A loop tyrosine, against which two binder helices rest, is the most distinctive residue of the site considered here on a bacterial DUF1801 domain-containing protein. The binder is a 69-residue minibinder. Every structure and binding outcome described here is computed rather than measured.

Target sequence: MMPNAFASIDEYLAAVADPRQRATLEKLRRTIKSTVPHAEECFSYGMPAFRVGKPLVAFAAARRHCALYPMSGRIIAELADELSKFDTSKGTIRFQPERPPSAALLRRIIRARLAEIESATSKKSAKGKSVKKKCAKAKTANGKSVKKKTAKNK

Starting binder sequence: SKIAFIKLNILDAIQREVDENGIKDEKLKKELEKNIEKAKKKIKKNPDSEFEEEEKMIEEFLYILFENQ

In silico complex, binder last:
Amino acid sequence: MMPNAFASIDEYLAAVADPRQRATLEKLRRTIKSTVPHAEECFSYGMPAFRVGKPLVAFAAARRHCALYPMSGRIIAELADELSKFDTSKGTIRFQPERPPSAALLRRIIRARLAEIESATSKKSAKGKSVKKKCAKAKTANGKSVKKKTAKNK
Amino acid sequence: SKIAFIKLNILDAIQREVDENGIKDEKLKKELEKNIEKAKKKIKKNPDSEFEEEEKMIEEFLYILFENQ
Repeated sequence: MMPNAFASIDEYLAAVADPRQRATLEKLRRTIKSTVPHAEECFSYGMPAFRVGKPLVAFAAARRHCALYPMSGRIIAELADELSKFDTSKGTIRFQPERPPSAALLRRIIRARLAEIESATSKKSAKGKSVKKKCAKAKTANGKSVKKKTAKNK
Repeated sequence: SKIAFIKLNILDAIQREVDENGIKDEKLKKELEKNIEKAKKKIKKNPDSEFEEEEKMIEEFLYILFENQ
């Protein structure tokens, strides 16, 4: 069956009736994107989300709050001290649009989840990593990436 | 209501994840399936309610999925 609610995060946010929730979630979306520029926007469990192969984070407007879902059962427990001001469950951070998690806290949450994803991905691809590096970025390892570009803006 | 529709869509997505990827713990899977249906029924019965209990149920379902993926 098809995803049936929204085709994009833009469409989802346009449907959020409360302009404060809409604005706050839009800002949260921008913070996630700036923190992990290669993350892809998507929907996870019917909610707007970001992925890096696997789900990174999801977020939503609820009737009386906004919610952030780190997509991990461990991150909220690991950051319990920093999250003490927020109403939390094991997988959910709830907040009023006027008092979202700070950008710094958001980035910590996102990076913790990204590290989980990267650790899991490394384990799955370990068997294939021994093959030669056919990738372009690997072919010019040392100093190559710095190809004199440093001569100008460093 | 629009909120009821959104919540039912989330529950359908959670149910699909349970169906497609399964949960190894059969007891936990049965409990999750039962509670998903309970949440759907409550929303359908009271589509203009606050959904406070149902939102907490959805959060618990998501946590279970996160832990069993």

That tyrosine, target Tyr45, initially meets binder Ala13, Ile14 and Glu17 in helix 1 and Leu62 and Leu65 in helix 3. All mutations are in the binder, and each mutant is built from and compared with the incumbent, the best design so far.

Bearing the Glu50Arg substitution, the binder is predicted to bind the target less strongly. Glu50, in a binder loop, forms a salt bridge with target Arg64, whereas the mutant cannot be placed reliably on the target. Reversing the charge probably turns attraction into repulsion. The starting design remains the incumbent.

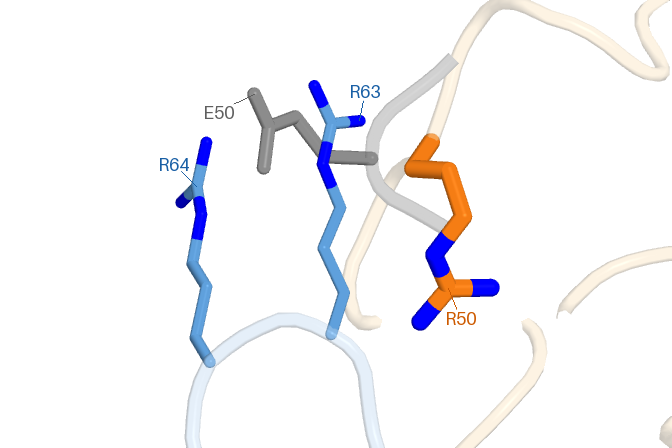
Glu50Arg beside target Arg63 and Arg64, with the old side chain in gray, the new one in orange and target residues in blue. Throughout, dashed lines are the polar contacts of just the one model drawn; the discussion ignores those that don't recur across predictions.

The Ala13Gly substitution enhances predicted affinity for the target. In helix 1, Ala13 rests against target Tyr45, while glycine only grazes Tyr45 and Gly46. Elsewhere, binder Asn9 gains contact with target Ala5, and binder Arg16 gains a hydrogen bond to the backbone of target Met2. Removing the methyl group may let the helix settle closer to the target's N-terminal segment. Gly13 is carried forward.

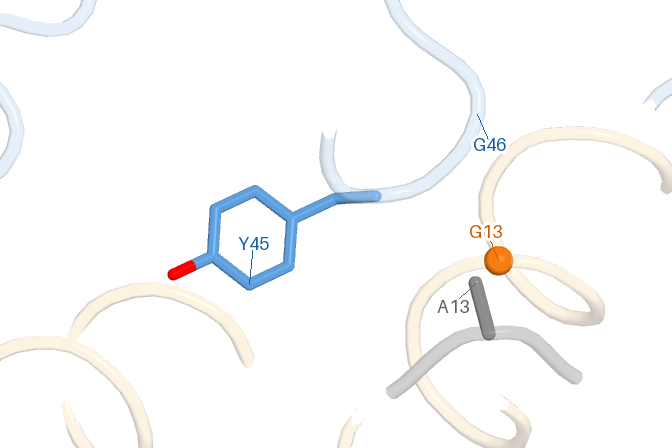
Ala13Gly with target Tyr45 and Gly46.

With Ile3Met in place, predicted binding rises sharply. Near the start of helix 1, isoleucine contacts target Arg63, whereas methionine lies along Ala61, Ala62 and Arg63. Binder Lys2, Ile6 and Glu55 also gain contacts with target Ala15, Tyr12 and Ala62, respectively. The longer, unbranched side chain plausibly follows this target loop more closely. This mutant becomes the incumbent.

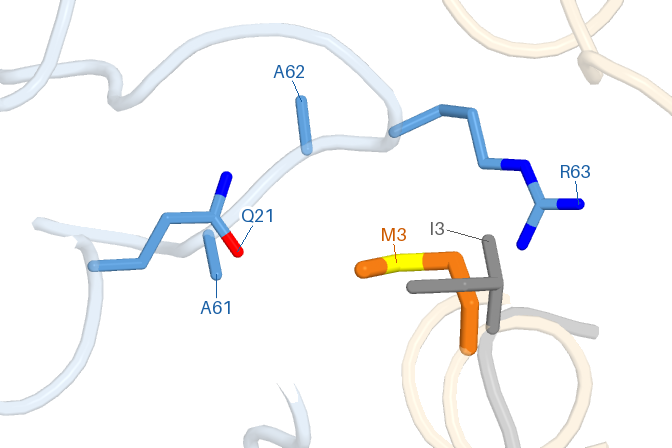
Ile3Met with target Gln21, Ala61, Ala62 and Arg63.

Lys2Gly, Met3Phe, Arg16Glu and Glu59Ala are evaluated together, and the mutant is predicted to be a far looser binder than the incumbent. No dependable binding mode emerges. In the incumbent, Lys2 touches target Ala15, Met3 lies along target Ala61 to Arg63, Arg16 engages the target's N terminus, and Glu59 in helix 3 forms a salt bridge with target Arg94. Disturbing any of these could be costly, so no single mutation can be blamed, and none is kept.

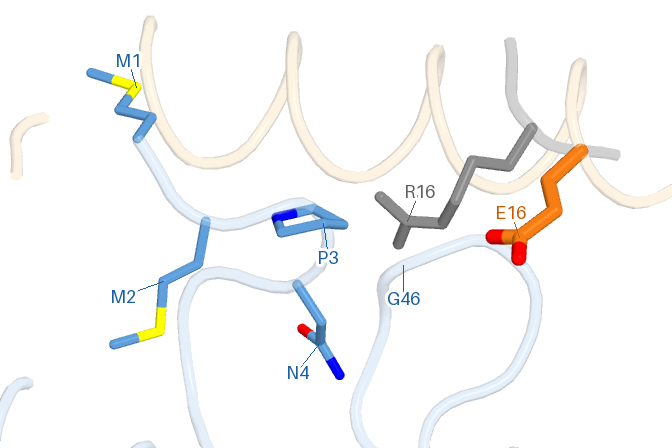
Arg16Glu with target Met1, Met2, Pro3, Asn4 and Gly46.

Bearing Asn9Lys, the binder is expected to bind much less strongly. Asn9, in helix 1, hydrogen-bonds to target Asn4 and to the backbones of Ala5 and Gly46. Lysine trades these bonds for one to the backbone of target Pro3, and binder Lys2, Met3 and Ile6 lose contact with target Ala15, Ala61 and Tyr12, respectively. A short amide can both donate and accept hydrogen bonds, a role the long, charged lysine seems unable to fill. Asn9 stays.

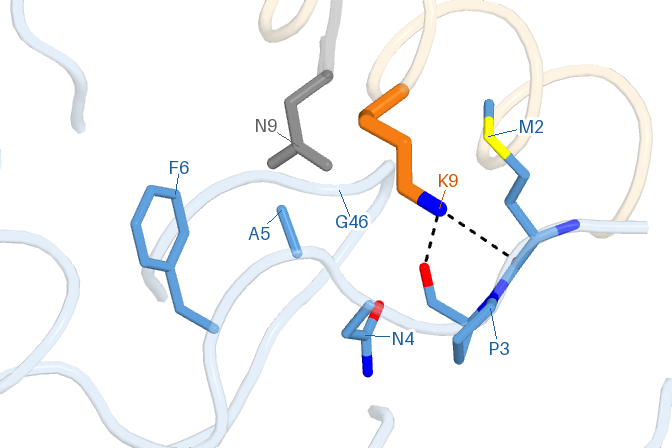
Asn9Lys with target Pro3, Asn4, Ala5, Phe6 and Gly46.

The Phe66Leu substitution is roughly neutral with respect to predicted affinity. In helix 3, phenylalanine contacts target Tyr45, Met71 and Gly91, while leucine contacts Met71 and Ser72. The aromatic ring appears dispensable, perhaps because a hydrophobic side chain still reaches Met71. The incumbent is unchanged.

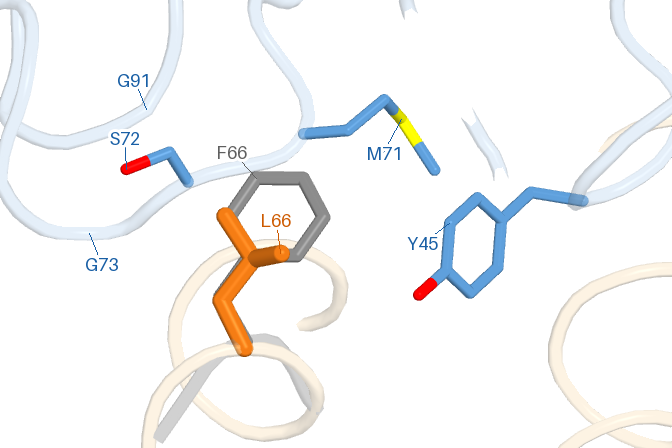
Phe66Leu with target Tyr45, Met71, Ser72 and Gly91.

With Asn9Leu in place, computed binding falls steeply, and the mutant has no reliable position on the target. Leucine is close to asparagine in size, but its side chain cannot hydrogen-bond to target Asn4, Ala5 or Gly46. Together with the lysine result, this suggests that the site depends on the amide's particular hydrogen-bonding pattern. The mutation is discarded.

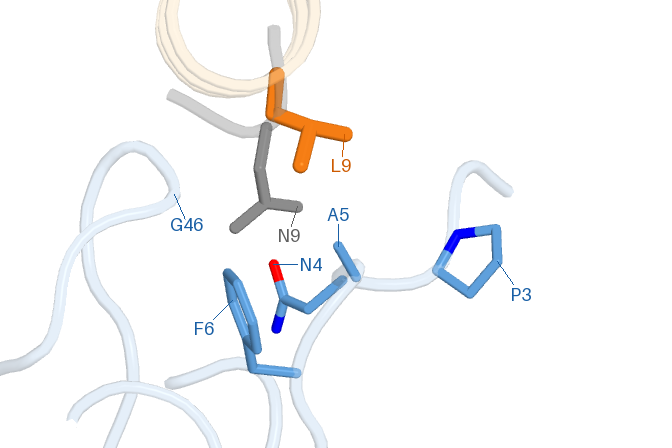
Asn9Leu with target Asn4, Ala5, Phe6 and Gly46.

The mutation under evaluation is Arg16Phe, and the result is modelled as a much looser binder than the incumbent. From helix 1, Arg16 lies against target Met1, Pro3 and Asn4 and hydrogen-bonds to the Met2 backbone. The mutant yields no trustworthy complex. A rigid ring with no hydrogen-bond donor is probably a poor partner for this stretch of backbone. Arg16 is retained.

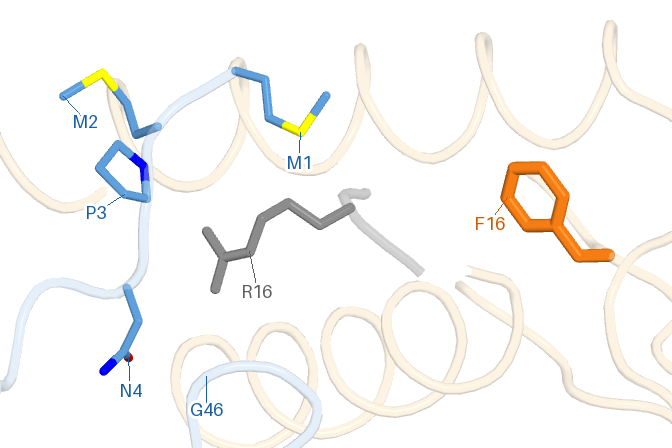
Arg16Phe, overlaid on the earlier design's pose, with target Met1, Met2, Pro3 and Asn4.

Bearing Asp48Glu, the binder is predicted to bind with about the same strength. Asp48, in a binder loop, makes a backbone hydrogen bond to target Arg63, which glutamate only brushes. Binder Asp12 also loses contact with target Met2. The charge is conserved, and these losses seem to cost little. The mutation is not adopted.

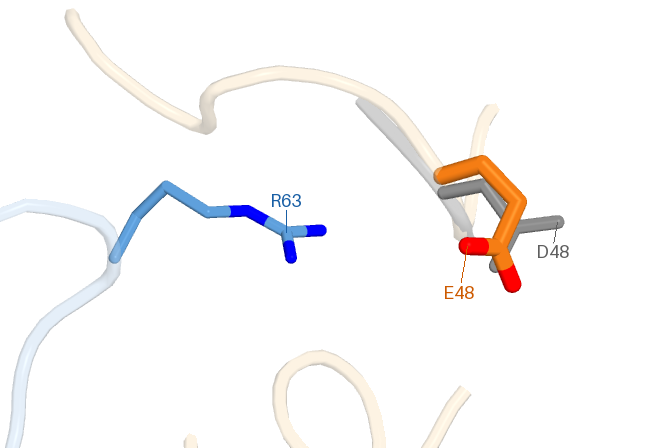
Asp48Glu with target Arg63.

The Ile10Ala substitution enhances computed affinity. Both side chains contact target Met47 from helix 1, but with alanine present, binder Lys7 gains a hydrogen bond to the backbone of target Ala61 and a contact with Ala62. As at position 13, less bulk may allow the helix to sit more snugly. Ala10 joins the incumbent.

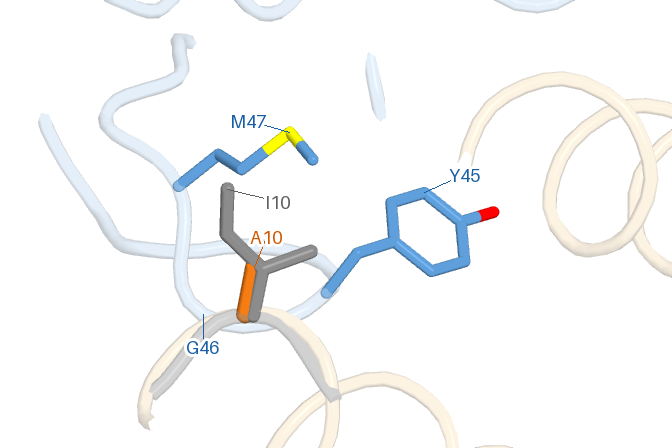
Ile10Ala with target Tyr45, Gly46 and Met47.

With Lys2Ser in place, predicted binding stays about level. At the start of helix 1, Lys2 now only skims target Ala15, whereas serine hydrogen-bonds to that residue's backbone. A bond at the edge of the interface may offer little advantage over one to water. The incumbent keeps Lys2.

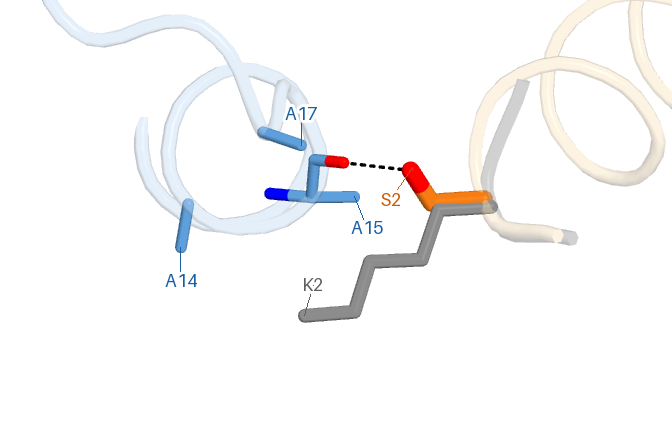
Lys2Ser with target Ala14, Ala15 and Ala17.

Ile58Val is evaluated next, and the mutant is predicted to be a far looser binder than the incumbent. Ile58, in helix 3, makes marginal contact with target Met47, and valine makes no lasting target contact. Binder Glu59 loses its hydrogen bond to target Ser89 and meets Tyr69, while binder Glu50 gains contact with target Arg63. Helix 3 may shift, but these contacts do not explain so large a loss. Ile58 stays.

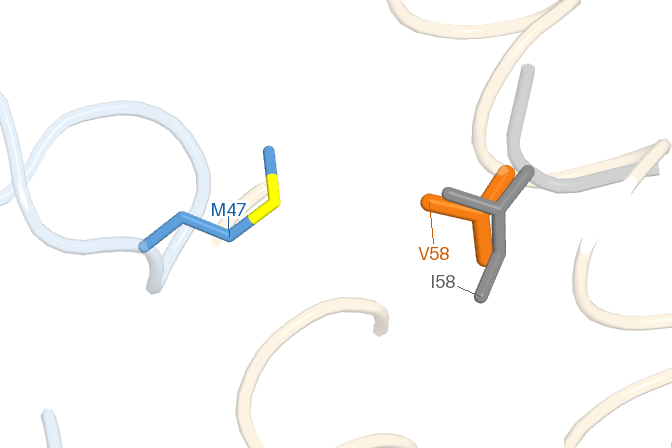
Ile58Val with target Met47.

Bearing Asp12Asn, Lys56Arg, Glu59Asp and Phe66Ile, the binder is predicted to bind more strongly. In helix 1, Asn12 preserves the contact with target Met2. In helix 3, Lys56 has no persistent target partner, whereas Arg56 forms a salt bridge with target Asp87 and lies against Arg94 despite their like charges. Binder Asp59 keeps the salt bridge to target Arg94 and the contact with Thr92, but hydrogen-bonds to Tyr69 instead of Ser89. Binder Ile66 retains target Met71 and exchanges Tyr45 and Gly91 for Ser72. The extended charge network may help, although no mutation is tested alone. All four are carried forward.

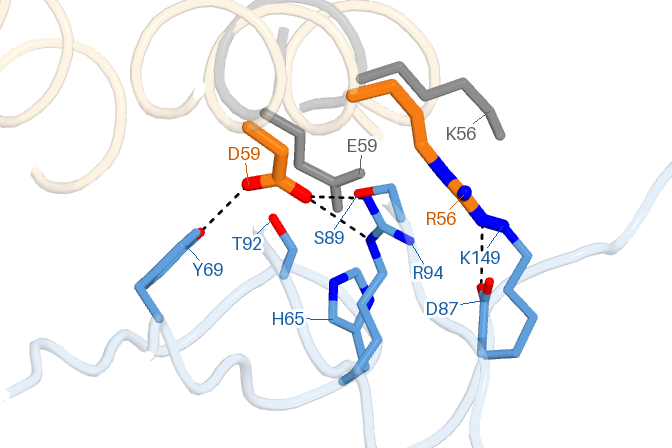
Glu59Asp and Lys56Arg with target Tyr69, Asp87, Ser89, Thr92 and Arg94.

The Asp48Glu substitution, made in this new incumbent, is again roughly neutral for predicted affinity. Either acid makes only glancing contact with target Arg63 from the binder loop, so the extra methylene group apparently adds nothing. Asp48 remains.

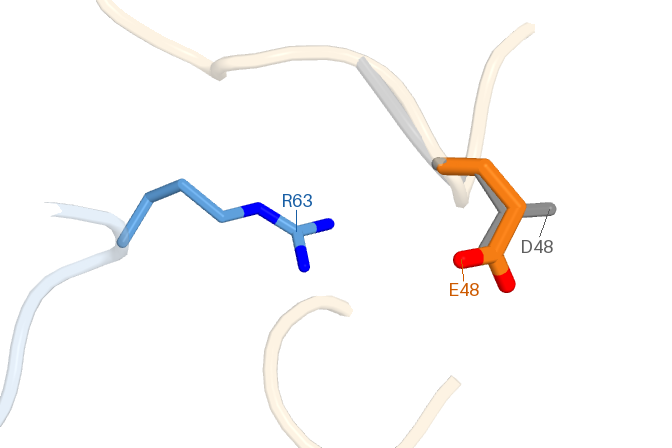
Asp48Glu beside target Arg63.

With Glu20Tyr in place, modelled binding falls sharply. Glu20, in helix 1, contacts target Met1, and the mutant cannot be positioned with confidence. Losing the negative charge or adding a bulky ring may be unfavorable near the target's N terminus, though that contact alone hardly accounts for the size of the effect. The incumbent stands.

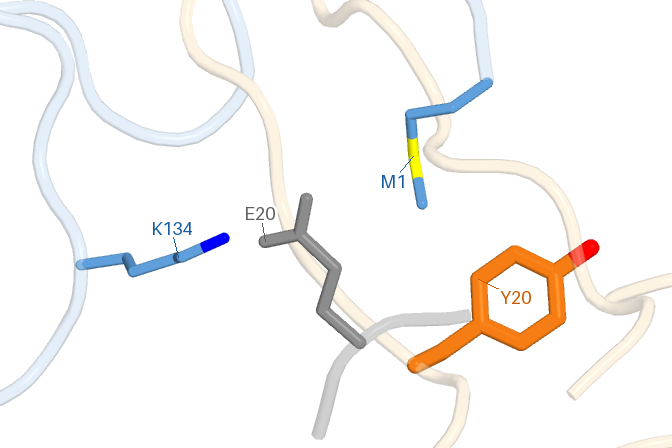
Glu20Tyr, overlaid on the earlier design's pose, with target Met1 and Lys134.

Ala10Glu, Glu20Asp, Glu55Pro and Ile66Arg are evaluated together, and the mutant is expected to be a much looser binder than the incumbent. Binder Glu10 still meets target Met47, but brings a charge to that hydrophobic side chain. Binder Asp20 loses hold of target Met1, and binder Arg66 of target Met71 and Ser72. Proline at position 55 touches target Ala62 and His65, but forfeits the hydrogen bond to the Arg63 backbone and may distort helix 3. Binder Arg16 and Phe51 also lose contact with target Asn4 and Arg63, respectively. The contributions cannot be separated, and all four mutations are discarded.

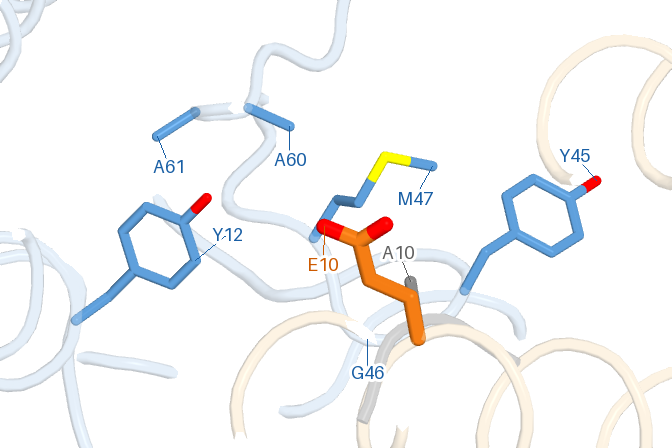
Ala10Glu with target Tyr12, Tyr45, Gly46, Met47, Ala60 and Ala61.

The best design overall carries Ile3Met, Ile10Ala, Asp12Asn, Ala13Gly, Lys56Arg, Glu59Asp and Phe66Ile. It is predicted to bind far more strongly than the starting design, and its interface is modelled with confidence.

Final binder sequence: SKMAFIKLNALNGIQREVDENGIKDEKLKKELEKNIEKAKKKIKKNPDSEFEEEERMIDEFLYILIENQ

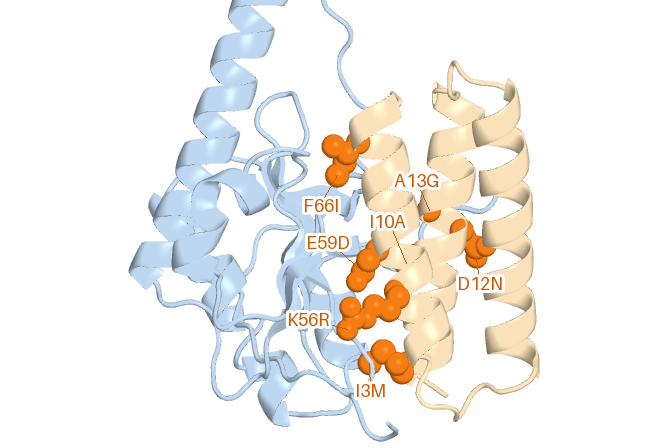
The whole final complex, with the target in pale blue, the binder in pale orange and side chains that differ from the start as orange spheres.

Against this target, the predictions favor a helix 1 with small residues facing target Tyr45 to Met47, namely alanine at binder position 10 and glycine at 13. They also favor a flexible methionine at 3 along target Ala61 to Arg63, asparagine at 9 to bridge the backbones of target Ala5 and Gly46, and arginine at 16 to engage the target's N terminus. Glutamate is preferred to tyrosine at binder position 20, and to arginine at 50, opposite target Arg64.

In helix 3, the predictions favor isoleucine over valine at 58. Binder Arg56 and Asp59 pair with target Asp87 and Arg94, although their support comes only from a combined mutant. Position 66 accommodates phenylalanine, leucine or isoleucine against target Met71. Binder Ile14, Glu17, Leu62 and Leu65 continue to surround target Tyr45, but are untested. The changes to avoid, according to the predictions, are added bulk at 10 or 13, loss of the native hydrogen bonds at 9 or 16, tyrosine at 20, positive charge at 50 and a shorter side chain at 58.